# Shaping an antibody interface on a RelE/ParE toxin

The target is a Parcubacteria toxin of the RelE/ParE family, part of a type II toxin-antitoxin system. Its site comprises one face of a helix, an aromatic loop and neighboring strands rich in basic residues.

Target sequence: MDKIKKFLRKRTQKEKEILLGILGLLEKREFFGLQIKKLRGTSYYRVRHGRFRIIFWYNKNNDFEVEKIEYRKESTYKDL

Starting antibody Fv: VH: QVQLLESGAVLARPGTSVKISCKASGFTDTEYVYHWVKQRPGQGLEWIGGNLTVEDKTMYDPKFQGRVTITADTSTSTVFMELSSLRSEDTAVYYCARVAENTFLYWGQGTLVTVSS VL: DIQMTQSPSSLSASVGDRVTITCKASQDISKPVSWYQQKPEKAPKSLIYYAYLLLDGVPSRFSGSGSGTDYTLTISSLQPEDFATYYCLQLKKTPFTFGGGTKVEIK

Structure prediction before any mutation:
Amino acid sequence: MDKIKKFLRKRTQKEKEILLGILGLLEKREFFGLQIKKLRGTSYYRVRHGRFRIIFWYNKNNDFEVEKIEYRKESTYKDL
Amino acid sequence: QVQLLESGAVLARPGTSVKISCKASGFTDTEYVYHWVKQRPGQGLEWIGGNLTVEDKTMYDPKFQGRVTITADTSTSTVFMELSSLRSEDTAVYYCARVAENTFLYWGQGTLVTVSS
Amino acid sequence: DIQMTQSPSSLSASVGDRVTITCKASQDISKPVSWYQQKPEKAPKSLIYYAYLLLDGVPSRFSGSGSGTDYTLTISSLQPEDFATYYCLQLKKTPFTFGGGTKVEIK
Repeated sequence: MDKIKKFLRKRTQKEKEILLGILGLLEKREFFGLQIKKLRGTSYYRVRHGRFRIIFWYNKNNDFEVEKIEYRKESTYKDL
Repeated sequence: QVQLLESGAVLARPGTSVKISCKASGFTDTEYVYHWVKQRPGQGLEWIGGNLTVEDKTMYDPKFQGRVTITADTSTSTVFMELSSLRSEDTAVYYCARVAENTFLYWGQGTLVTVSS
Repeated sequence: DIQMTQSPSSLSASVGDRVTITCKASQDISKPVSWYQQKPEKAPKSLIYYAYLLLDGVPSRFSGSGSGTDYTLTISSLQPEDFATYYCLQLKKTPFTFGGGTKVEIK
């Protein structure tokens, strides 16, 4: 089972819609409306949306790849 | 706390250039997406372009392509917009904005540029 | 490029009225539309992102809706501090484009 597909299946319909919308923007390289940063010392980028974090990169063939999607459930919401 | 502080108002002659700064303070990261927005007196908002500071990558509205240059200095947390070959229709307030939550969440106070003929 | 047609360009309303402002895109946006409030001599203030998500600190009388090409901002019961100009912005694809604005005035 695709790990990302499994993560999305556990989301509410609203959350799934938002995350899929963001993934579509990243695939088309439309970054300019997203809260995006580069993870220091790596080839990875991170987009933040609410409590969700999408870690992704572009491989040697320039294809979009998602490394993982995380949910920060609580307690302290900070700009990491 | 967090703010975007723009440089002061400018009175310019037609045909000259102006360079406006936007200094970010209180933010934990310097690697973000910034935008510039124009508003002529009594008119609506108009997107000029944006800069993805971590890659120093820029995009412009075609209407401004060739006359506007957006740059960033991450060491000072400052983004710049330079507009050349000034005309009377460039008289406007110029805002910088920073993206968060898939919106322009943080805005500078605006810089009035007046181009006198 | 994506055009955003905002209507009406202005309206007059009384405190307590329900106000609806619309933006129509020239092509499918699929939700990255934001809404802003601007008062005279002030920078715009973000109200709503992703068509319907309300920013923290924005009163619950503001709501957004829409999909595809058609998006709306609604103020359920207009308050004195809501008299301002409102703008939509599409964030689907650069160049980003604002609607023309809607000035909400006291009747």

Numbering runs sequentially along each chain. Antibody residues are marked VH or VL; unmarked residues belong to the target. All structures and binding outcomes here are predictions from modeling, not measurements. Each candidate is built from, and compared with, the working design, meaning the best so far.

## The aromatic loop and its rim

Q: VH T58 in CDR-H2 grazes F32, and VL K93 in CDR-L3 rests against E30. What is the expected outcome of VH T58->Y + VL K93->A?

A: Probably diminished binding. The tyrosine still only grazes F32, and alanine hardly reaches E30. These small differences do not identify which change is responsible.

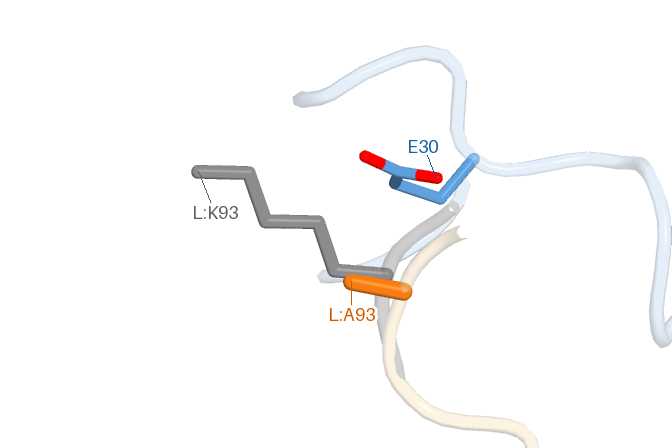
VL K93->A beside target E30, with the old side chain gray, the new one orange and target residues blue. In every panel, a dashed line is a polar contact in that particular model; only those that persist from model to model count as bonds in the text.

Q: VL K31 in CDR-L1 forms a salt bridge with E17, and VL F96 in CDR-L3 covers F32 and G33. Would dropping VL K31->D + VL F96->W mean missing a better binder?

A: No, predicted binding declines sharply, and no reliable pose emerges. Aspartate may repel E17, and tryptophan may crowd the loop.

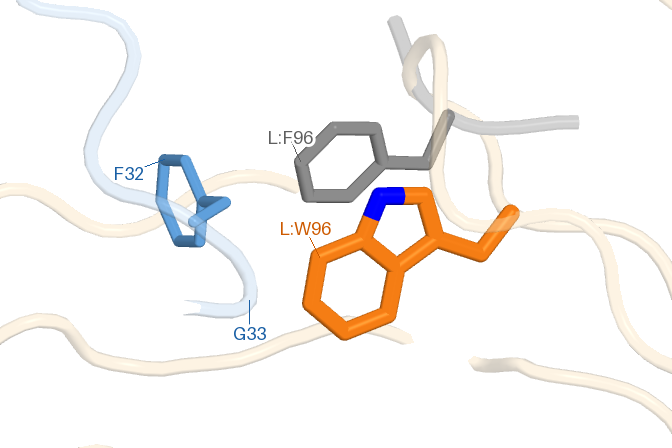
VL F96->W with target F32 and G33.

Q: VH V33 touches F32, VH E55 hydrogen-bonds to Y45, and VH N102 bonds to the G33 backbone. Which ranks higher, VH V33->P + VH E55->D + VH N102->Y or the working design?

A: Neither; they look equivalent in the model, so the working design stays. Proline meets I36, aspartate keeps the Y45 bond, and tyrosine spreads over I22, L25, G33 and L34. New hydrophobic contact may offset the lost interactions.

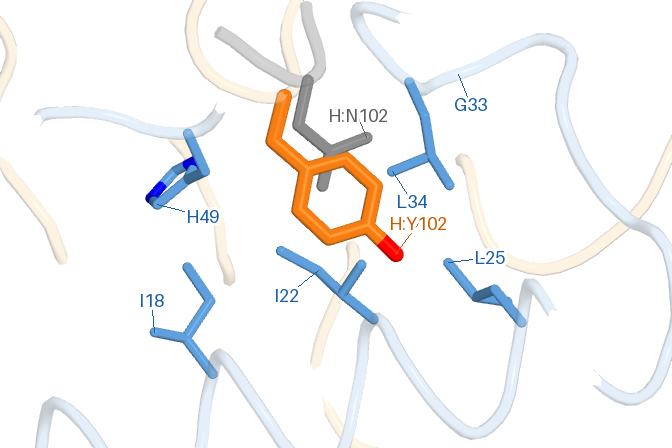
VH N102->Y near target I22, L25, G33 and L34.

Q: VH Y32 in CDR-H1 lies against Q35, and VL K93 against E30. Is VH Y32->F + VL K93->S better, worse or equivalent?

A: Equivalent, by prediction. Phenylalanine finds no stable contact, serine only brushes E30, and VL Y52 gains a hydrogen bond to E17. The lysine's contact therefore seems dispensable here.

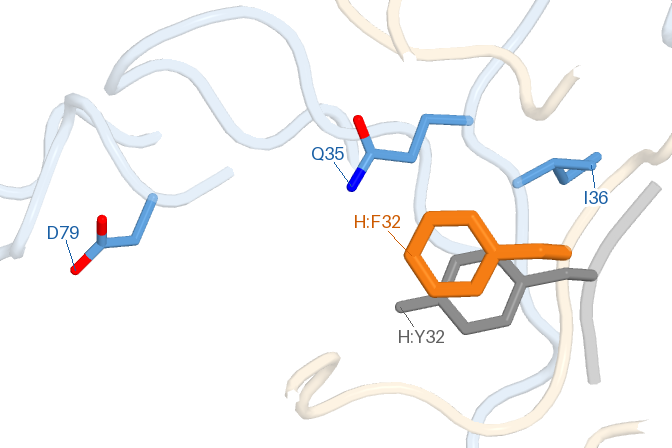
VH Y32->F near target Q35, I36 and D79.

Q: VH N102 in CDR-H3 bonds to the G33 backbone, and VL Y52 in CDR-L2 leans on K14. With VH N102->P + VL Y52->I, is binding tightened or loosened?

A: Loosened, the model suggests. Isoleucine still meets K14 and proline touches H49, but VH V99 loses G33. Proline's rigid backbone may disturb CDR-H3, although the changes are not separated.

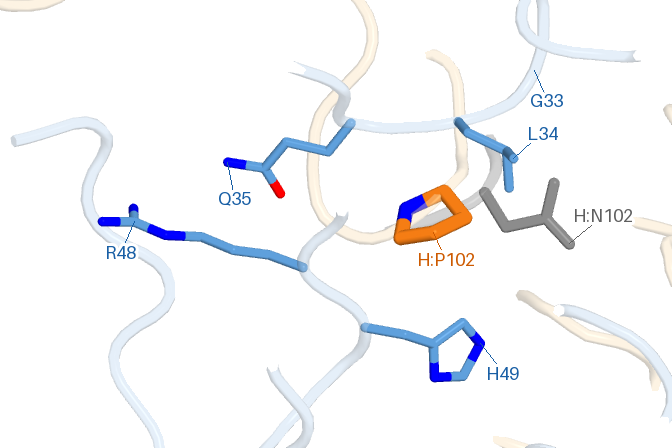
VH N102->P near target G33 and H49.

## The central contacts and their flanks

Q: VH V99 in CDR-H3 sits on G33 and L34, and framework residue VL Y49 on H49. What is expected of VH V99->Y + VL Y49->F?

A: Probably much diminished binding, with no trustworthy pose. Tyrosine may be too bulky for valine's place against the loop, though the missing VL hydroxyl could also matter.

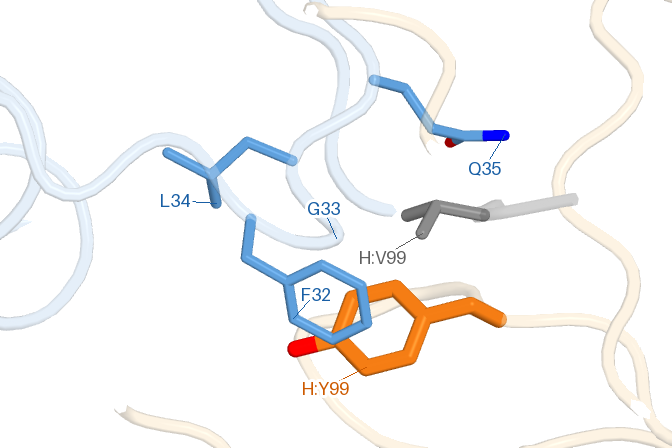
VH V99->Y with target F32, G33, L34 and Q35.

Q: VH L52 contacts F31 and F32, while VL Y50 touches I18 and bonds to the E17 backbone. Would skipping VH L52->I + VL Y50->A overlook an improvement?

A: No, predicted binding declines. Isoleucine keeps both aromatic contacts, but alanine loses hold of the helix, and the bond from VH N102 to G33 disappears. Removing the tyrosine is the likelier cause.

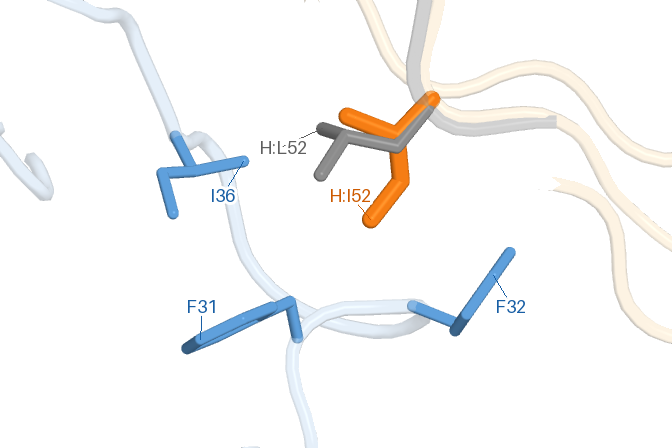
VH L52->I with target F31, F32 and I36.

Q: VH V33 in CDR-H1 rests on F32, and VL K31 pairs with E17. How does VH V33->L + VL K31->Y rank against the working design?

A: The working design is predicted to bind more strongly. Leucine merely skims L34 and Q35, and tyrosine has no lasting partner. VH D29, VH Y32 and VH N102 also lose interactions, suggesting a shifted fit on top of the missing E17 salt bridge.

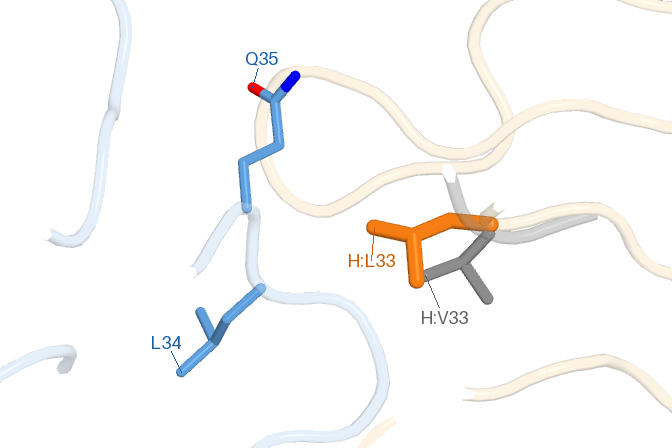
VH V33->L near target L34 and Q35, with the old binder laid onto the new pose.

Q: In CDR-H3, VH A100 brushes Q35 and VH T103 brushes G33. How would you evaluate VH A100->G + VH T103->S?

A: As equivalent in predicted binding. Both contacts remain faint, so the removed methyl groups probably contribute little.

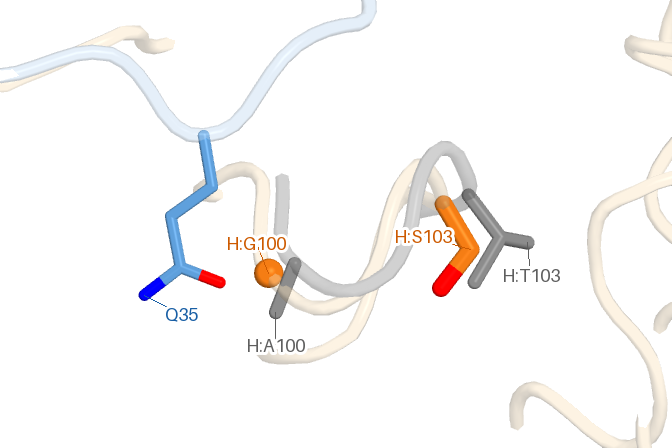
VH A100->G + VH T103->S, with target Q35.

Q: VH D29 forms a salt bridge with K37 but lies near the like-charged D79. VH Y32 touches Q35, and VH L52 touches F31 and F32. Does VH D29->I + VH Y32->H + VH L52->G tighten or loosen binding?

A: It loosens it, by the look of the model. Isoleucine makes no consistent contact, and histidine and glycine make only glancing ones. VH E31 takes over the K37 salt bridge, so reduced packing may matter more than the lost charge.

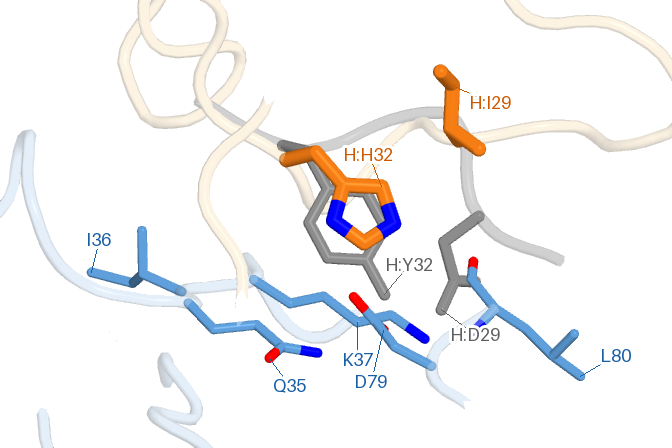
VH Y32->H + VH D29->I near target Q35, I36, K37 and D79.

Q: VL Y52 lies along K14, and VL T94 in CDR-L3 against F32. What outcome is expected for VL Y52->L + VL T94->R?

A: Probably far weaker binding; the model cannot place the antibody with confidence. A long, charged arginine may fit poorly beside F32, but the leucine could contribute too.

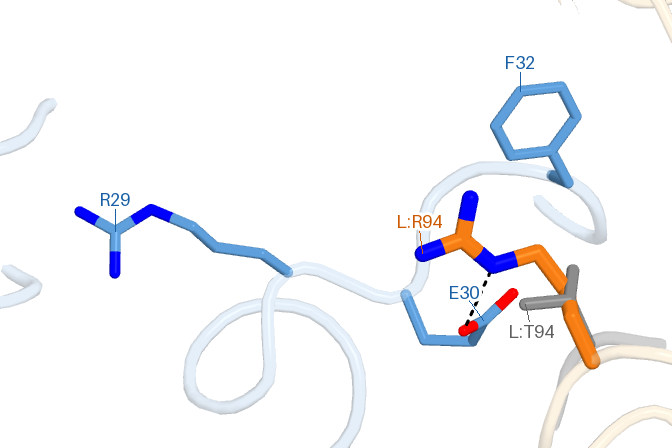
VL T94->R with target R29, E30 and F32.

## The strand edge and the helix face

Q: VH Y32 rests on Q35, and VH N102 bonds to the G33 backbone. Would leaving out VH Y32->T + VH N102->T mean missing a better binder?

A: Yes, it is predicted to bind better and becomes the working design. VH T32 hydrogen-bonds to the I36 backbone, and VH T102 meets H49. VH E31 gains a salt bridge with R40 and VL Y52 a bond to E17, while VH E101 loses its backbone bond to Q35. A small hydroxyl side chain plausibly suits the strand edge, though neither threonine is tested alone.

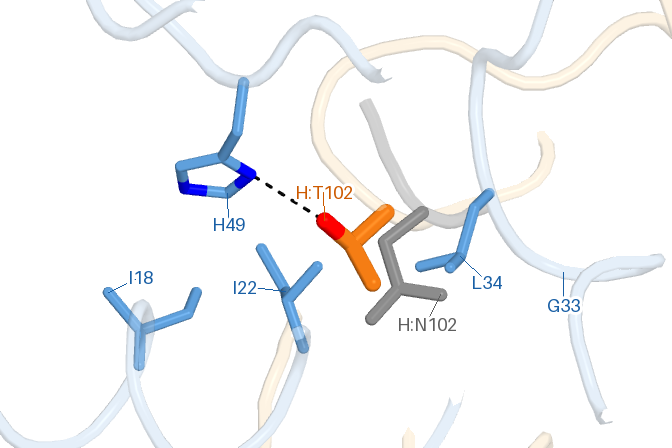
VH N102->T near target G33, L34 and H49.

Q: VH E31 pairs with R40, while VL P32 in CDR-L1 has no regular partner. Which binds more strongly, VH E31->D + VL P32->F or the working design?

A: The candidate appears stronger in the model and is carried forward. Aspartate keeps the R40 salt bridge and also touches K37. Phenylalanine settles onto G21, I22 and L25, and VL K92 now reaches L25 too. Glycine's lack of a side chain likely leaves room for a ring to cover this hydrophobic helix patch.

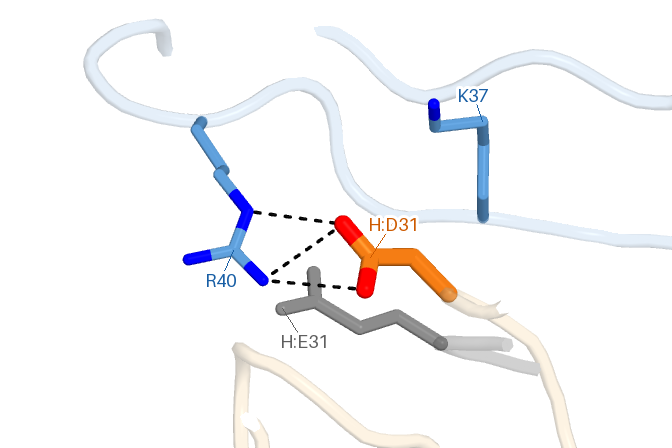
VH E31->D with target K37 and R40.

Q: VH L52 now touches I36, VL F32 covers G21, I22 and L25, and VL F96 covers F32 and G33. Is VH L52->N + VL F32->M + VL F96->L better, worse or equivalent?

A: Much worse, by prediction. Asparagine contacts F32, methionine retains only L25, and leucine scarcely reaches F32. VH T32 also loses its I36 bond. Thinning several hydrophobic contacts at once probably unsettles the fit.

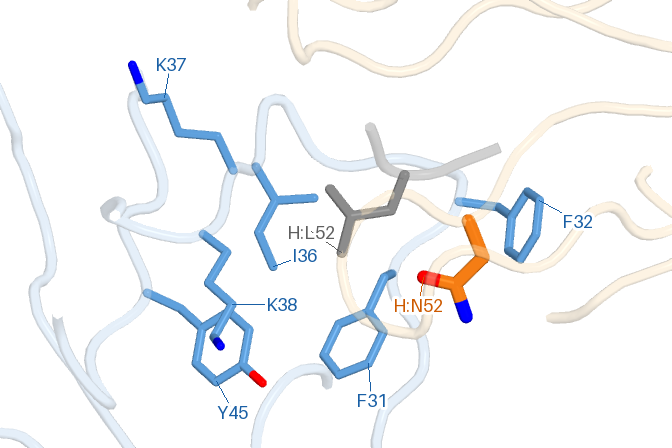
VH L52->N near target F31, F32 and I36.

Q: VH K57 in CDR-H2 lies against F32, VH A100 grazes Q35, and VH E101 bonds to the G50 backbone. With VH K57->M + VH A100->Y + VH E101->D, is binding tightened or loosened?

A: Tightened, according to the model, and this becomes the working design. Methionine meets F31, and tyrosine reaches L80. Aspartate keeps the G50 bond, touches H49 and hydrogen-bonds to Q35 through its backbone. VH E55 gains a salt bridge with K38, while VL Y52 loses K14 and E17. Added nonpolar contact and a closer CDR-H3 fit may share the credit.

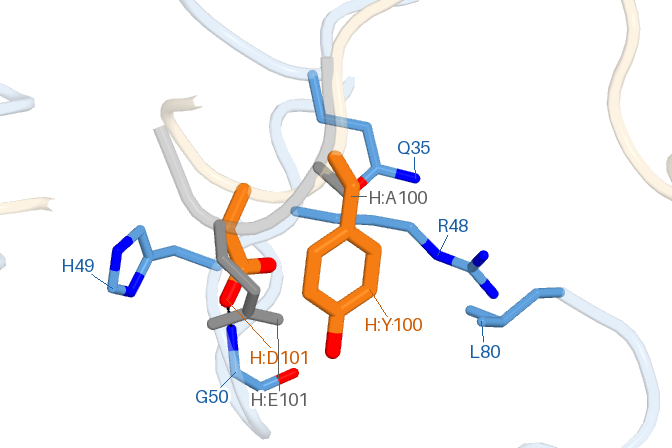
VH E101->D + VH A100->Y with target Q35, H49, G50 and L80.

## The CDR3 loops and their neighbors

Q: In CDR-L3, VL K92 touches L25, and VL F96 sits over F32 and G33. What is the expected outcome of VL K92->H + VL F96->L?

A: Probably unchanged binding, so the working design stands. Histidine keeps L25. Leucine only skims the loop, but VH M57 and VL T94 pick up contact with F32 and may compensate. This suggests that the same leucine does not by itself explain the earlier steep decline.

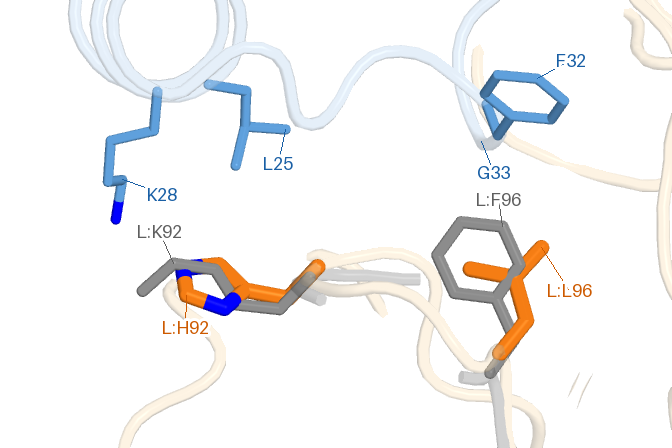
VL K92->H + VL F96->L near target L25, K28, F32 and G33.

Q: VH L52 now only brushes F31, F32 and nearby strands, while VH D101 engages Q35, H49 and G50. Would passing over VH L52->V + VH D101->N forfeit a better binder?

A: No, it is predicted to bind about the same. Valine nestles against F31, F32 and I36, and asparagine reproduces the aspartate's contacts. Shape and hydrogen bonding seem to matter more than charge at VH 101.

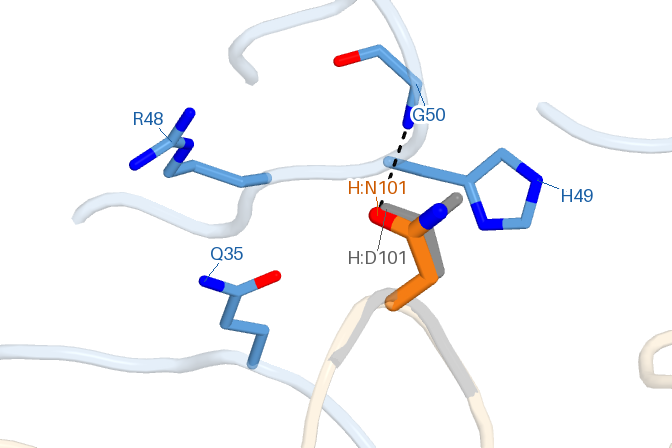
VH D101->N with target Q35, R48, H49 and G50.

Q: VH D31 pairs with R40, and VL F32 lies across G21, I22 and L25. Rank VH D31->Y + VL F32->Q against the working design: which is stronger?

A: The working design, by prediction. Tyrosine touches Q35, I36, K37 and R48 and hydrogen-bonds to R46, but the R40 salt bridge is gone. Glutamine keeps only L25, and VL L91 and VL K92 lose contacts. The tyrosine's gains apparently cannot repay these losses.

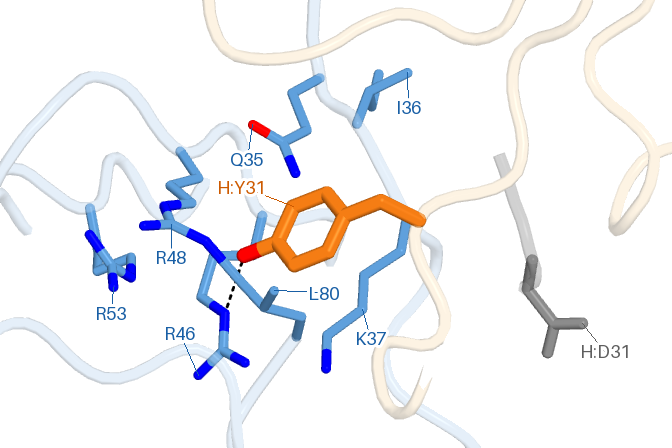
VH D31->Y near target Q35, K37, R46 and R48, with the old binder laid onto the new pose.

## The whole interface

The best design carries VH E31->D + VH Y32->T + VH K57->M + VH A100->Y + VH E101->D + VH N102->T + VL P32->F. It is predicted to bind far better than the start, with a confidently modeled interface.

Final sequence: VH: QVQLLESGAVLARPGTSVKISCKASGFTDTDTVYHWVKQRPGQGLEWIGGNLTVEDMTMYDPKFQGRVTITADTSTSTVFMELSSLRSEDTAVYYCARVYDTTFLYWGQGTLVTVSS VL: DIQMTQSPSSLSASVGDRVTITCKASQDISKFVSWYQQKPEKAPKSLIYYAYLLLDGVPSRFSGSGSGTDYTLTISSLQPEDFATYYCLQLKKTPFTFGGGTKVEIK

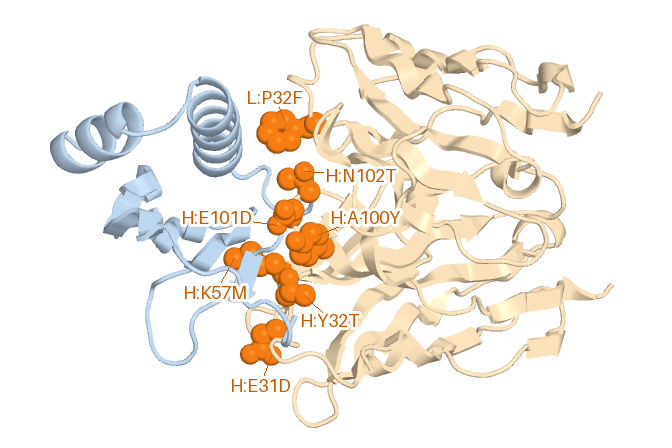
The final complex, with the target pale blue, the binder pale orange and side chains that differ from the start as orange spheres.

Because changes come in groups, the lessons for single positions are inferences. The predictions favor enclosing the target's F31, F32 and G33 with close-fitting, mostly nonpolar side chains: VH V33, VH M57, VH M59, VH V99 and VL F96, with VH H35 bonding to the F32 backbone. On the helix, they favor an aromatic ring at VL 32 over G21, I22 and L25, tyrosine at VL 50 against I18, and lysine at VL 31 opposite E17.

Along the strands, they favor acids at VH 29, 31 and 55 facing K37, R40 and K38, respectively. Threonine at VH 32 suits the I36 backbone, aspartate or asparagine at VH 101 suits Q35 and G50, and tyrosine at VH 100 extends the interface to L80.

The predictions argue against extra bulk at VH 99, VL 94 or VL 96, proline at VH 102, an acid facing E17, and giving up the aromatic cover on the helix.